# A nanobody against molybdenum cofactor biosynthesis protein B

The landmark of this site was a helical tyrosine on which the nanobody's CDR loops converged. It belonged to the target, molybdenum cofactor biosynthesis protein B from Candidatus Bipolaricaulota. All structures and binding effects described here were computed, not measured.

Target sequence: MTEHSGAEHTVKSVVCWIITVSDTRDESTDTSGKLIRERLESAGHRVALYRIIKNDPAQITEMVEQLKTDTHVQVVIFHGGTGISRKDQTARTLKKLYDEELDGFGELFRMLSYHEIGPYALLSRASAGIISKKLVFSLPGSEHAVRLALEKLILPVLGHAVRQL

Starting nanobody: EVKLVESGGGLVQPGGSLRLSCAASGSDFTFLTMGWYRQTPGKQRDLVADITLGGTTYYGDSVKGRFTISRDNTKNTVYLQMNSLKPEDTAVYYCYGLSDGDEDYWGQGTQVTVSS

In silico complex, binder last:
Amino acid sequence: MTEHSGAEHTVKSVVCWIITVSDTRDESTDTSGKLIRERLESAGHRVALYRIIKNDPAQITEMVEQLKTDTHVQVVIFHGGTGISRKDQTARTLKKLYDEELDGFGELFRMLSYHEIGPYALLSRASAGIISKKLVFSLPGSEHAVRLALEKLILPVLGHAVRQL
Amino acid sequence: EVKLVESGGGLVQPGGSLRLSCAASGSDFTFLTMGWYRQTPGKQRDLVADITLGGTTYYGDSVKGRFTISRDNTKNTVYLQMNSLKPEDTAVYYCYGLSDGDEDYWGQGTQVTVSS
């Protein structure tokens, strides 16, 4: 049975988590986390959880186990820990945990990022994927990267993408 | 080892101008983004303006049209020209840099006070 699509193209509120991955930030210095919350809420979405965790595979995995069991969250945005250094654990950890990766997200993100930072975009390992029917994004931690991803990629498609899951 | 050193803060009357400067001391790595944030007591730091290595700028809504950010990539230095200052601009202003190793750097902050 299919629902009538015309009535469901109104913007729906999506339940989101924001997970900041940083060894150094706290709530007062996490300006990127504030930006993500503001943009999601401005678009009519609900931020049900905001948390700062360390750049530590065990803590990242624990958040994934929590999102798998939560019955309300639909979208989880990790930001930070996506570089190539050994300390950067988010990309490495999440890539092992996606049920299905959305390869196009990383491709488009790096293409757009190239226009702002040139070849340094190569070193940014932004990604997205599906875990337990929930949409998970992994972004770099800077405000420019977060603004780019949210405004150009995530927010325009978020409601539609969540409905496909 | 690497430090961001701010200068140019101080007391100014409403309608006046200040120019903030921030230079990196230490190693010769490249900042992908440099900028300025400000913080008033009891609030989180807010973006004032930033500028990428490629020259893309962003301004907070409350300062757009009054403040101008620029950078000198050869000196790892960022500048903020603040015109038409208002009492609401009173804050501690922090220099910010994002390294090419994706690490955040913050200055110690400089006070800007706009008061008659």
């Amino acid at each position: 049975m299919t629902e009538h699509s015309g009535a469901e193209h109104t913007v729906k509120s999506v339940v989101c988590w924001i997970i900041t991955v940083s060894d150094t930030r706290d709530e007062s210095t996490d300006t990127s986390g504030k930006l993500i919350r503001e943009r999601l809420e401005s678009a009519g979405h609900r931020v049900a959880l905001y948390r700062i965790i360390k750049n530590d595979p065990a803590q990242i995995t624990e958040m994934v186990e929590q999102l798998k069991t939560d019955t309300h969250v639909q979208v989880v945005i990790f930001h930070g820990g996506t570089g190539i250094s050994r300390k950067d654990q988010t990309a490495r950890t999440l890539k092992k945990l996606y049920d299905e990766e959305l390869d196009g997200f990383g491709e488009l993100f790096r293409m757009l990022s190239y226009h702002e930072i040139g070849p340094y975009a190569l070193l940014s390992r932004a990604s997205a994927g599906i875990i337990s029917k929930k949409l998970v994004f992994s972004l770099p931690g800077s405000e420019h990267a977060v603004r780019l991803a949210l405004e150009k990629l995530i927010l325009p498609v978020l409601g539609h993408a969540v409905r496909q899951l | 080892e690497v430090k961001l050193v701010e200068s140019g803060g101080g007391l100014v009357q409403p309608g006046g101008s200040l120019r903030l400067s921030c230079a990196a001391s230490g190693s010769d790595f490249t900042f992908l983004t440099m900028g300025w944030y400000r913080q008033t007591p009891g609030k989180q730091r807010d973006l004032v303006a930033d500028i990428t290595l490629g020259g893309t700028t962003y301004y907070g809504d409350s300062v757009k049209g009054r403040f101008t950010i620029s950078r000198d990539n050869t000196k790892n230095t960022v500048y903020l020209q603040m015109n038409s200052l208002k009492p609401e601009d009173t804050a501690v202003y922090y220099c910010y840099g994002l390294s090419d190793g994706d690490e955040d750097y913050w200055g110690q902050g400089t006070q800007v006070t706009v008061s008659s």

Numbering is sequential along each chain and follows no antibody scheme. Each trial was built on and compared with the best design so far, called the reference.

## The loops around the target's Tyr120 and Arg147

Trial 1 combined Leu32Ile in CDR1 with Asp104Tyr in CDR3, and the predicted effect on binding was strongly unfavorable. Leu32 had rested against the target's Ile117 and Tyr120, while Asp104 formed a salt bridge with its Arg25. The variant could not be placed reliably. Losing the charge pair was a plausible cause, though this trial did not separate the mutations.

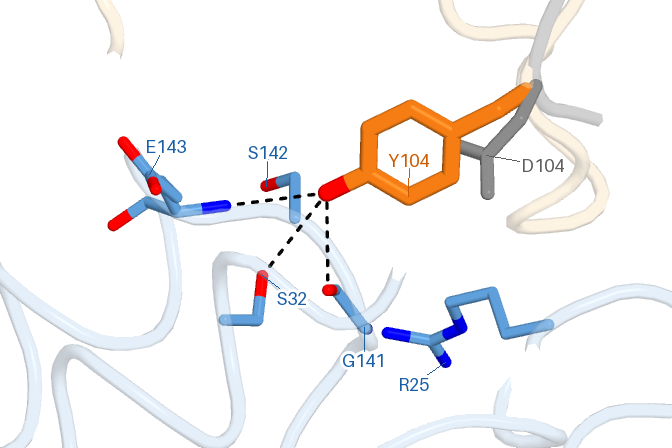
Asp104Tyr near target Arg25, Ser142 and Glu143, with the old side chain gray, the new one orange and target residues blue. Only one of the repeated predictions is pictured each time, with dashes for its possible hydrogen bonds; some don't hold up in repeat predictions, and the text doesn't count them.

Trial 2 tested Tyr58Glu in CDR2, and predicted affinity fell relative to the reference. The tyrosine had lain against the target's Arg147. Glutamate might in principle pair with arginine, but no dependable binding arrangement emerged, suggesting that the ring supplied something charge could not replace.

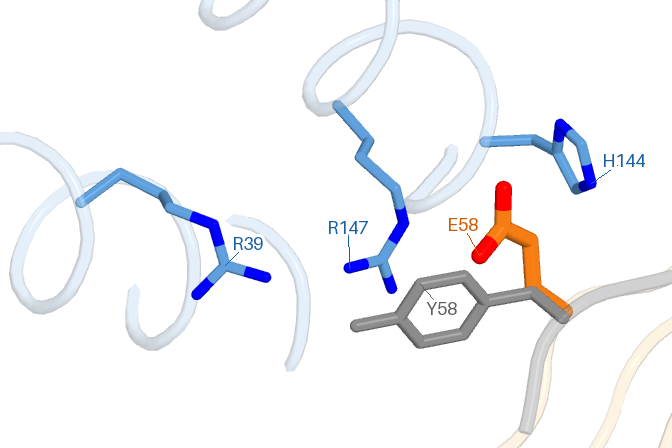
Tyr58Glu beside target Arg39, His144 and Arg147.

In trial 3, Asp100Leu and Asp104Val in CDR3 produced looser modelled binding. The aspartates had met the target's Tyr120 and Arg25, respectively, and the new contacts could not be established. Leucine looked compatible with an aromatic neighbor, but valine could not maintain a salt bridge, which may have contributed to the loss.

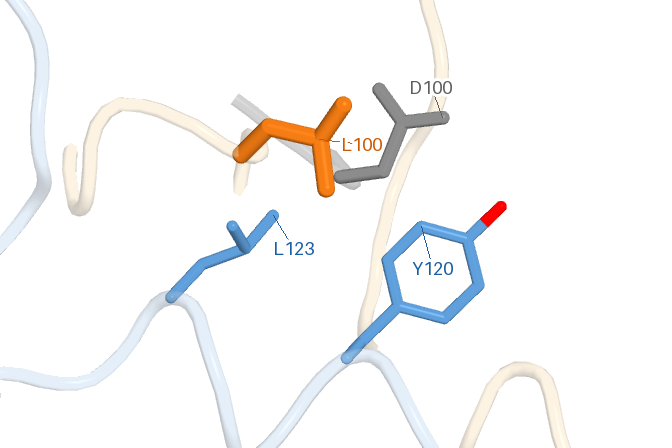
Asp100Leu beside target Tyr120 and Leu123.

With Leu53Asp and Thr56Tyr in CDR2, trial 4 sharply reduced predicted target engagement. Leu53 had leaned on the target's Tyr120, while Thr56 only grazed Glu116 and His144. The variant's position was uncertain. A carboxylate against the aromatic ring could have been costly, as could the added bulk at position 56.

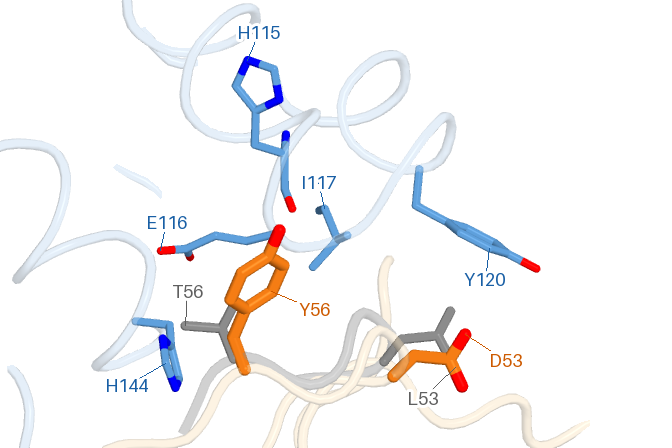
Leu53Asp and Thr56Tyr, laid onto the reference pose, with target Glu116, Tyr120 and His144.

Trial 5 made Thr56Leu alone, with an unfavorable computed effect on binding. No reliable complex emerged, and the threonine's marginal contact with the target's Glu116 and His144 did little to explain why. The position may have preferred a small, beta-branched side chain.

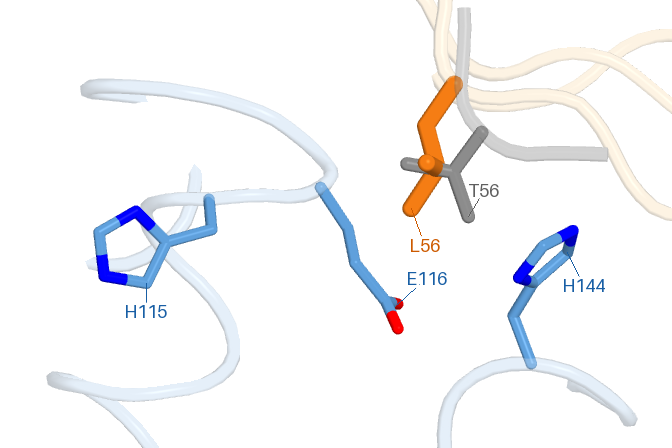
Thr56Leu beside target His115, Glu116 and His144.

Trial 6 paired Leu32Ile in CDR1 with Thr52Ser in CDR2, and predicted affinity stayed about level. Isoleucine retained the packing against the target's Ile117 and Tyr120. Serine kept the hydrogen bond to the Glu116 backbone but gave up threonine's packing against Glu116 and His144.

Elsewhere, binder Asp50 gained a salt bridge to Arg147 and binder Gln44 reached Ser28, while binder Tyr37 lost its packing against Glu143. Neither mutation was kept, but the tolerance of Ile32 here pointed toward Asp104Tyr as the likelier problem in trial 1.

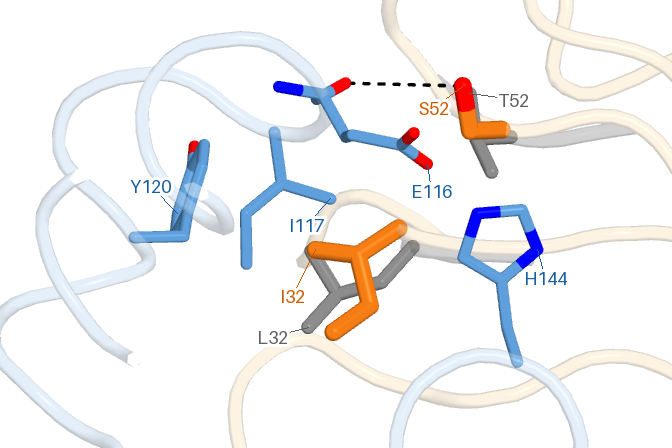
Leu32Ile and Thr52Ser among target Glu116, Ile117, Tyr120 and His144.

In trial 7, Leu32Trp in CDR1 and Leu53Phe in CDR2 produced much looser predicted binding. Both leucines had touched the target's Tyr120, with Leu32 also meeting Ile117. The aromatic pair yielded no credible placement, perhaps because one or both rings were too large for this hydrophobic patch.

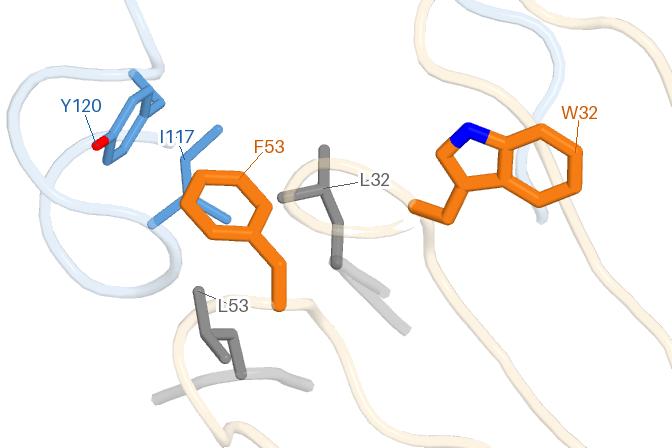
Leu32Trp and Leu53Phe beside target Ile117 and Tyr120.

## The surface facing the target's Glu116 and His144

Ile51Ser in CDR2, trial 8, left modelled engagement comparable to the reference. Isoleucine had only brushed the target's His144, and serine made no consistent contact, so this side chain apparently contributed little to the interface. The mutation was not retained.

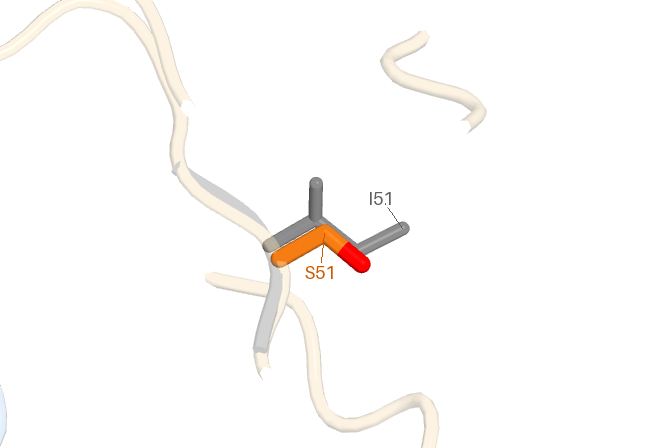
Ile51Ser, with no target residue close enough to be drawn.

Trial 9 combined Asp50Gln and Tyr58Asn in CDR2, and the predicted effect on binding was strongly unfavorable. Asp50 had sat against the target's His144 and hydrogen-bonded to it, while Tyr58 covered Arg147. The amides could not be located with confidence. Removing both an acid and an aromatic surface near that arginine probably hurt, though their shares were unknown. The starting design remained the reference.

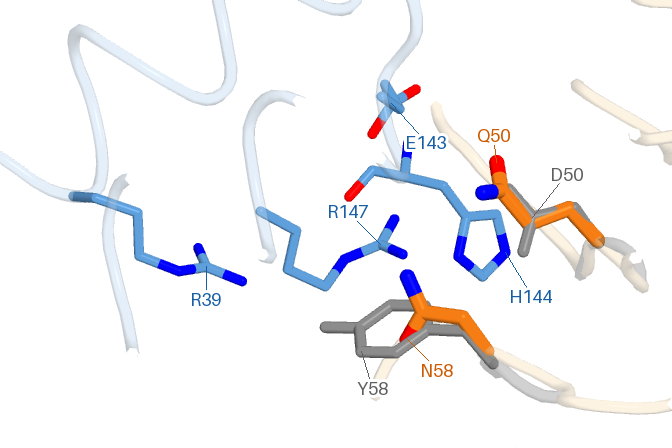
Asp50Gln and Tyr58Asn, laid onto the reference pose, with target Arg39, His144 and Arg147.

Trial 10 brought Thr52Ser and Gly54Arg together in CDR2, and predicted affinity rose. Ser52 kept its packing against the target's Glu116 and its hydrogen bond to that backbone, but no longer lay against His144. Arg54 preserved glycine's main-chain hydrogen bond with Glu116, added a bond to the backbone of Tyr114, and stretched along Glu116, Ile117 and Gly118.

Binder Thr30 also gained a hydrogen bond to Tyr120, and binder Asp50 a salt bridge to Arg147. The surface covered by arginine, where glycine had offered no side chain, was an appealing explanation, but neither mutation was tested alone. Both entered the new reference.

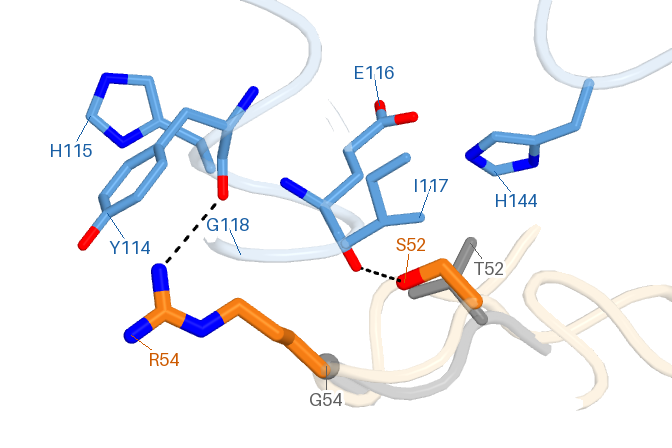
Thr52Ser and Gly54Arg with target Tyr114, Glu116, Ile117, Gly118 and His144.

In trial 11, Thr33Ile in CDR1 produced tighter modelled binding. Threonine had scarcely reached the target's His144, whereas isoleucine packed against it. The larger, nonpolar side chain kept the beta branch and probably covered the histidine better. The gain came despite binder Arg54 losing contact with Gly118, and Ile33 was carried forward.

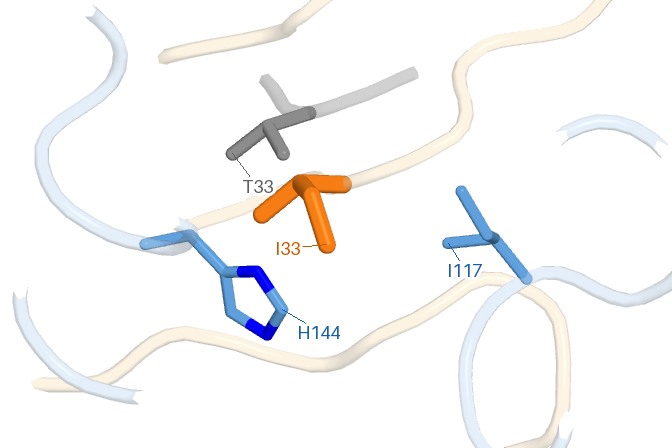
Thr33Ile beside target Ile117 and His144.

## The flanking loops and the His144 patch

With Thr56Val in CDR2 and Asp104Glu in CDR3, trial 12 improved predicted engagement. In the reference, Thr56 now rested on the target's Glu116, and the similarly shaped valine did likewise. Asp104 had by then slipped to a glancing contact with the target's Arg25, and glutamate restored the salt bridge, presumably through its longer reach. That was the visible change, although valine may also have contributed. Both mutations were kept.

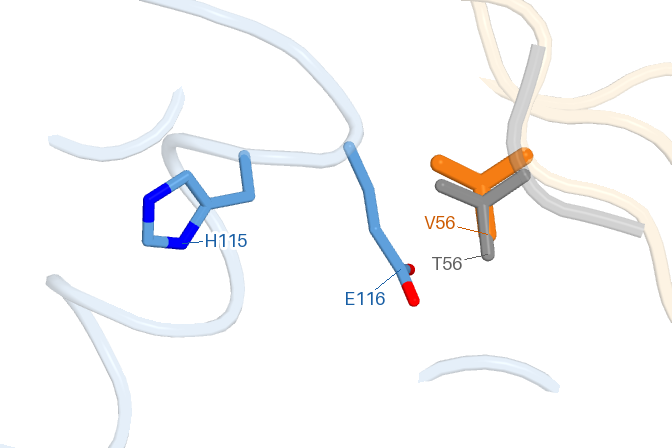
Thr56Val beside target His115 and Glu116.

Trial 13 introduced Ser99Asp and Asp102Phe in CDR3, with essentially no computed effect on binding. Position 99 had no lasting target contact in either form. Asp102 had skimmed the target's Gly83, whereas phenylalanine settled against Leu123 and Ser124, and binder Gln44 picked up Ser28. The contacts did not explain why the extra packing brought no benefit, and the reference stood.

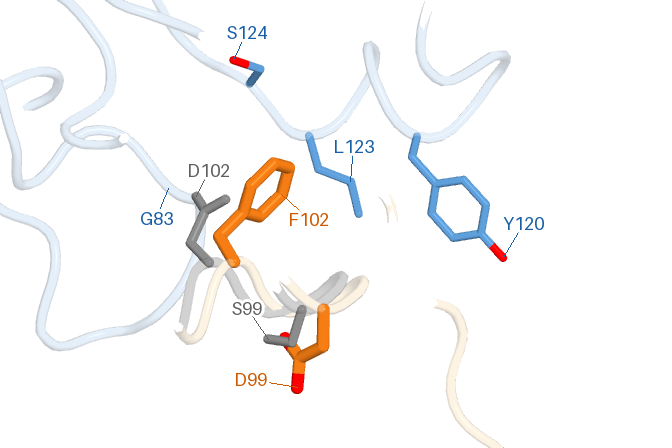
Ser99Asp and Asp102Phe with target Gly83, Tyr120, Leu123 and Ser124.

Trial 14 made the reversions Ile33Thr in CDR1 and Ser52Thr in CDR2, and predicted affinity fell. Thr33 again hardly reached the target's His144. Thr52 kept the interactions with Glu116 and regained its own packing against His144, but this apparently did not compensate. The result agreed with the benefit of Ile33 isolated in trial 11, and both reversions were discarded.

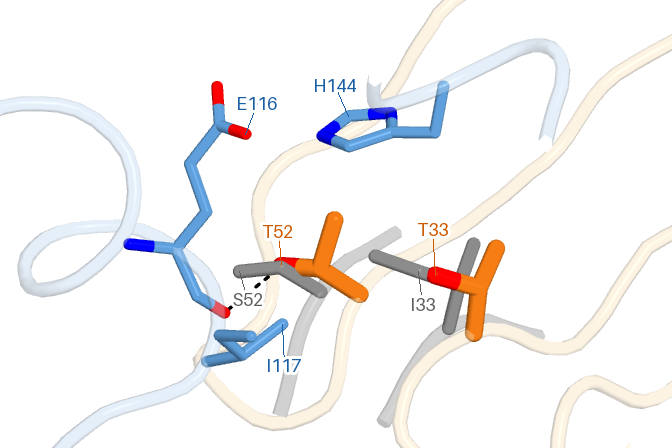
Ile33Thr and Ser52Thr beside target Glu116, Ile117 and His144.

In trial 15, Phe29Arg and Thr30Val in CDR1 produced roughly equivalent modelled binding. Neither residue at position 29 engaged the target consistently. Thr30 by then only grazed the target's Tyr120, and valine packed more fully against it, without evident advantage for the pair. Neither mutation was adopted.

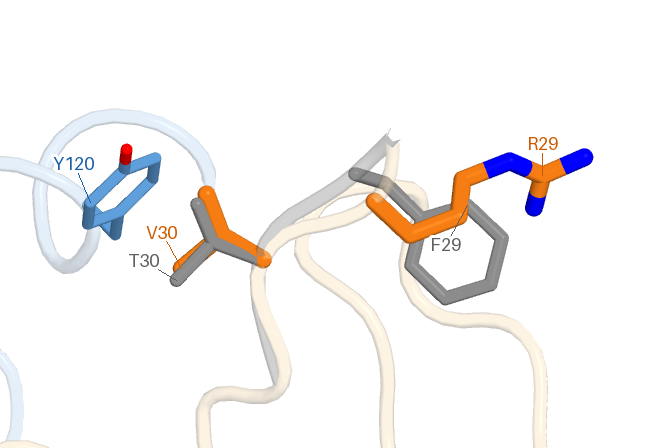
Phe29Arg and Thr30Val with target Tyr120.

## The whole interface

The best design was the one from trial 12, carrying Thr33Ile, Thr52Ser, Gly54Arg, Thr56Val and Asp104Glu. Its predicted binding was far better than that of the start, and its interface was modelled with moderate confidence.

Final nanobody: EVKLVESGGGLVQPGGSLRLSCAASGSDFTFLIMGWYRQTPGKQRDLVADISLRGVTYYGDSVKGRFTISRDNTKNTVYLQMNSLKPEDTAVYYCYGLSDGDEEYWGQGTQVTVSS

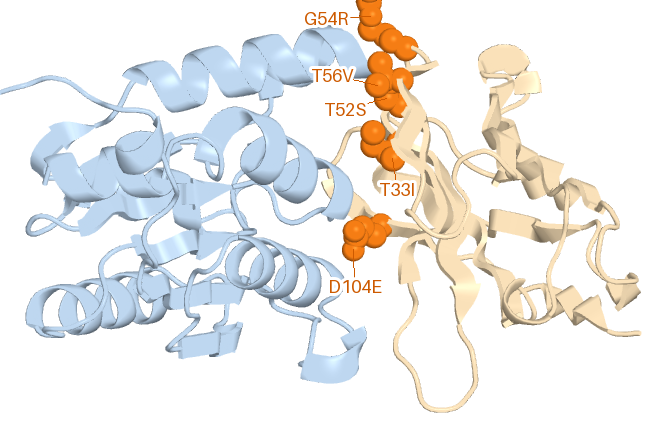
The final complex, with the target pale blue, the binder pale orange and side chains that differ from the start as orange spheres.

The predictions favored medium-sized aliphatic side chains against the target's rings: binder Leu32 and Leu53 at Tyr120, and Ile33 at His144, the only gain traced to a single mutation. Along the target's Glu116 and Ile117, they favored a hydroxyl at binder position 52 to bond with the backbone, Arg54 in combination with Ser52, and a compact, beta-branched residue at 56.

At the target's arginines, the preferred design placed Asp50 and the ring of Tyr58 against Arg147, with Tyr58 also hydrogen-bonding to Arg39, and an acid at 104 opposite Arg25. Binder Leu98 and Asp100 added packing against Ser142 and Tyr120, respectively. The framework took part too, though it was never varied: Tyr37 and Leu47 met the target's Glu143, Gln44 bonded to the Glu27 backbone, and Asp46 paired with Lys34.

The predictions disfavored glutamate at 58 and leucine at 56 individually. They also went against paired mutations that removed the acid at 50 or 104, put a charge at 53, or placed large aromatics at 32 and 53. The changes tried at 29, 30, 51, 99 and 102 made little predicted difference, even where they added contact.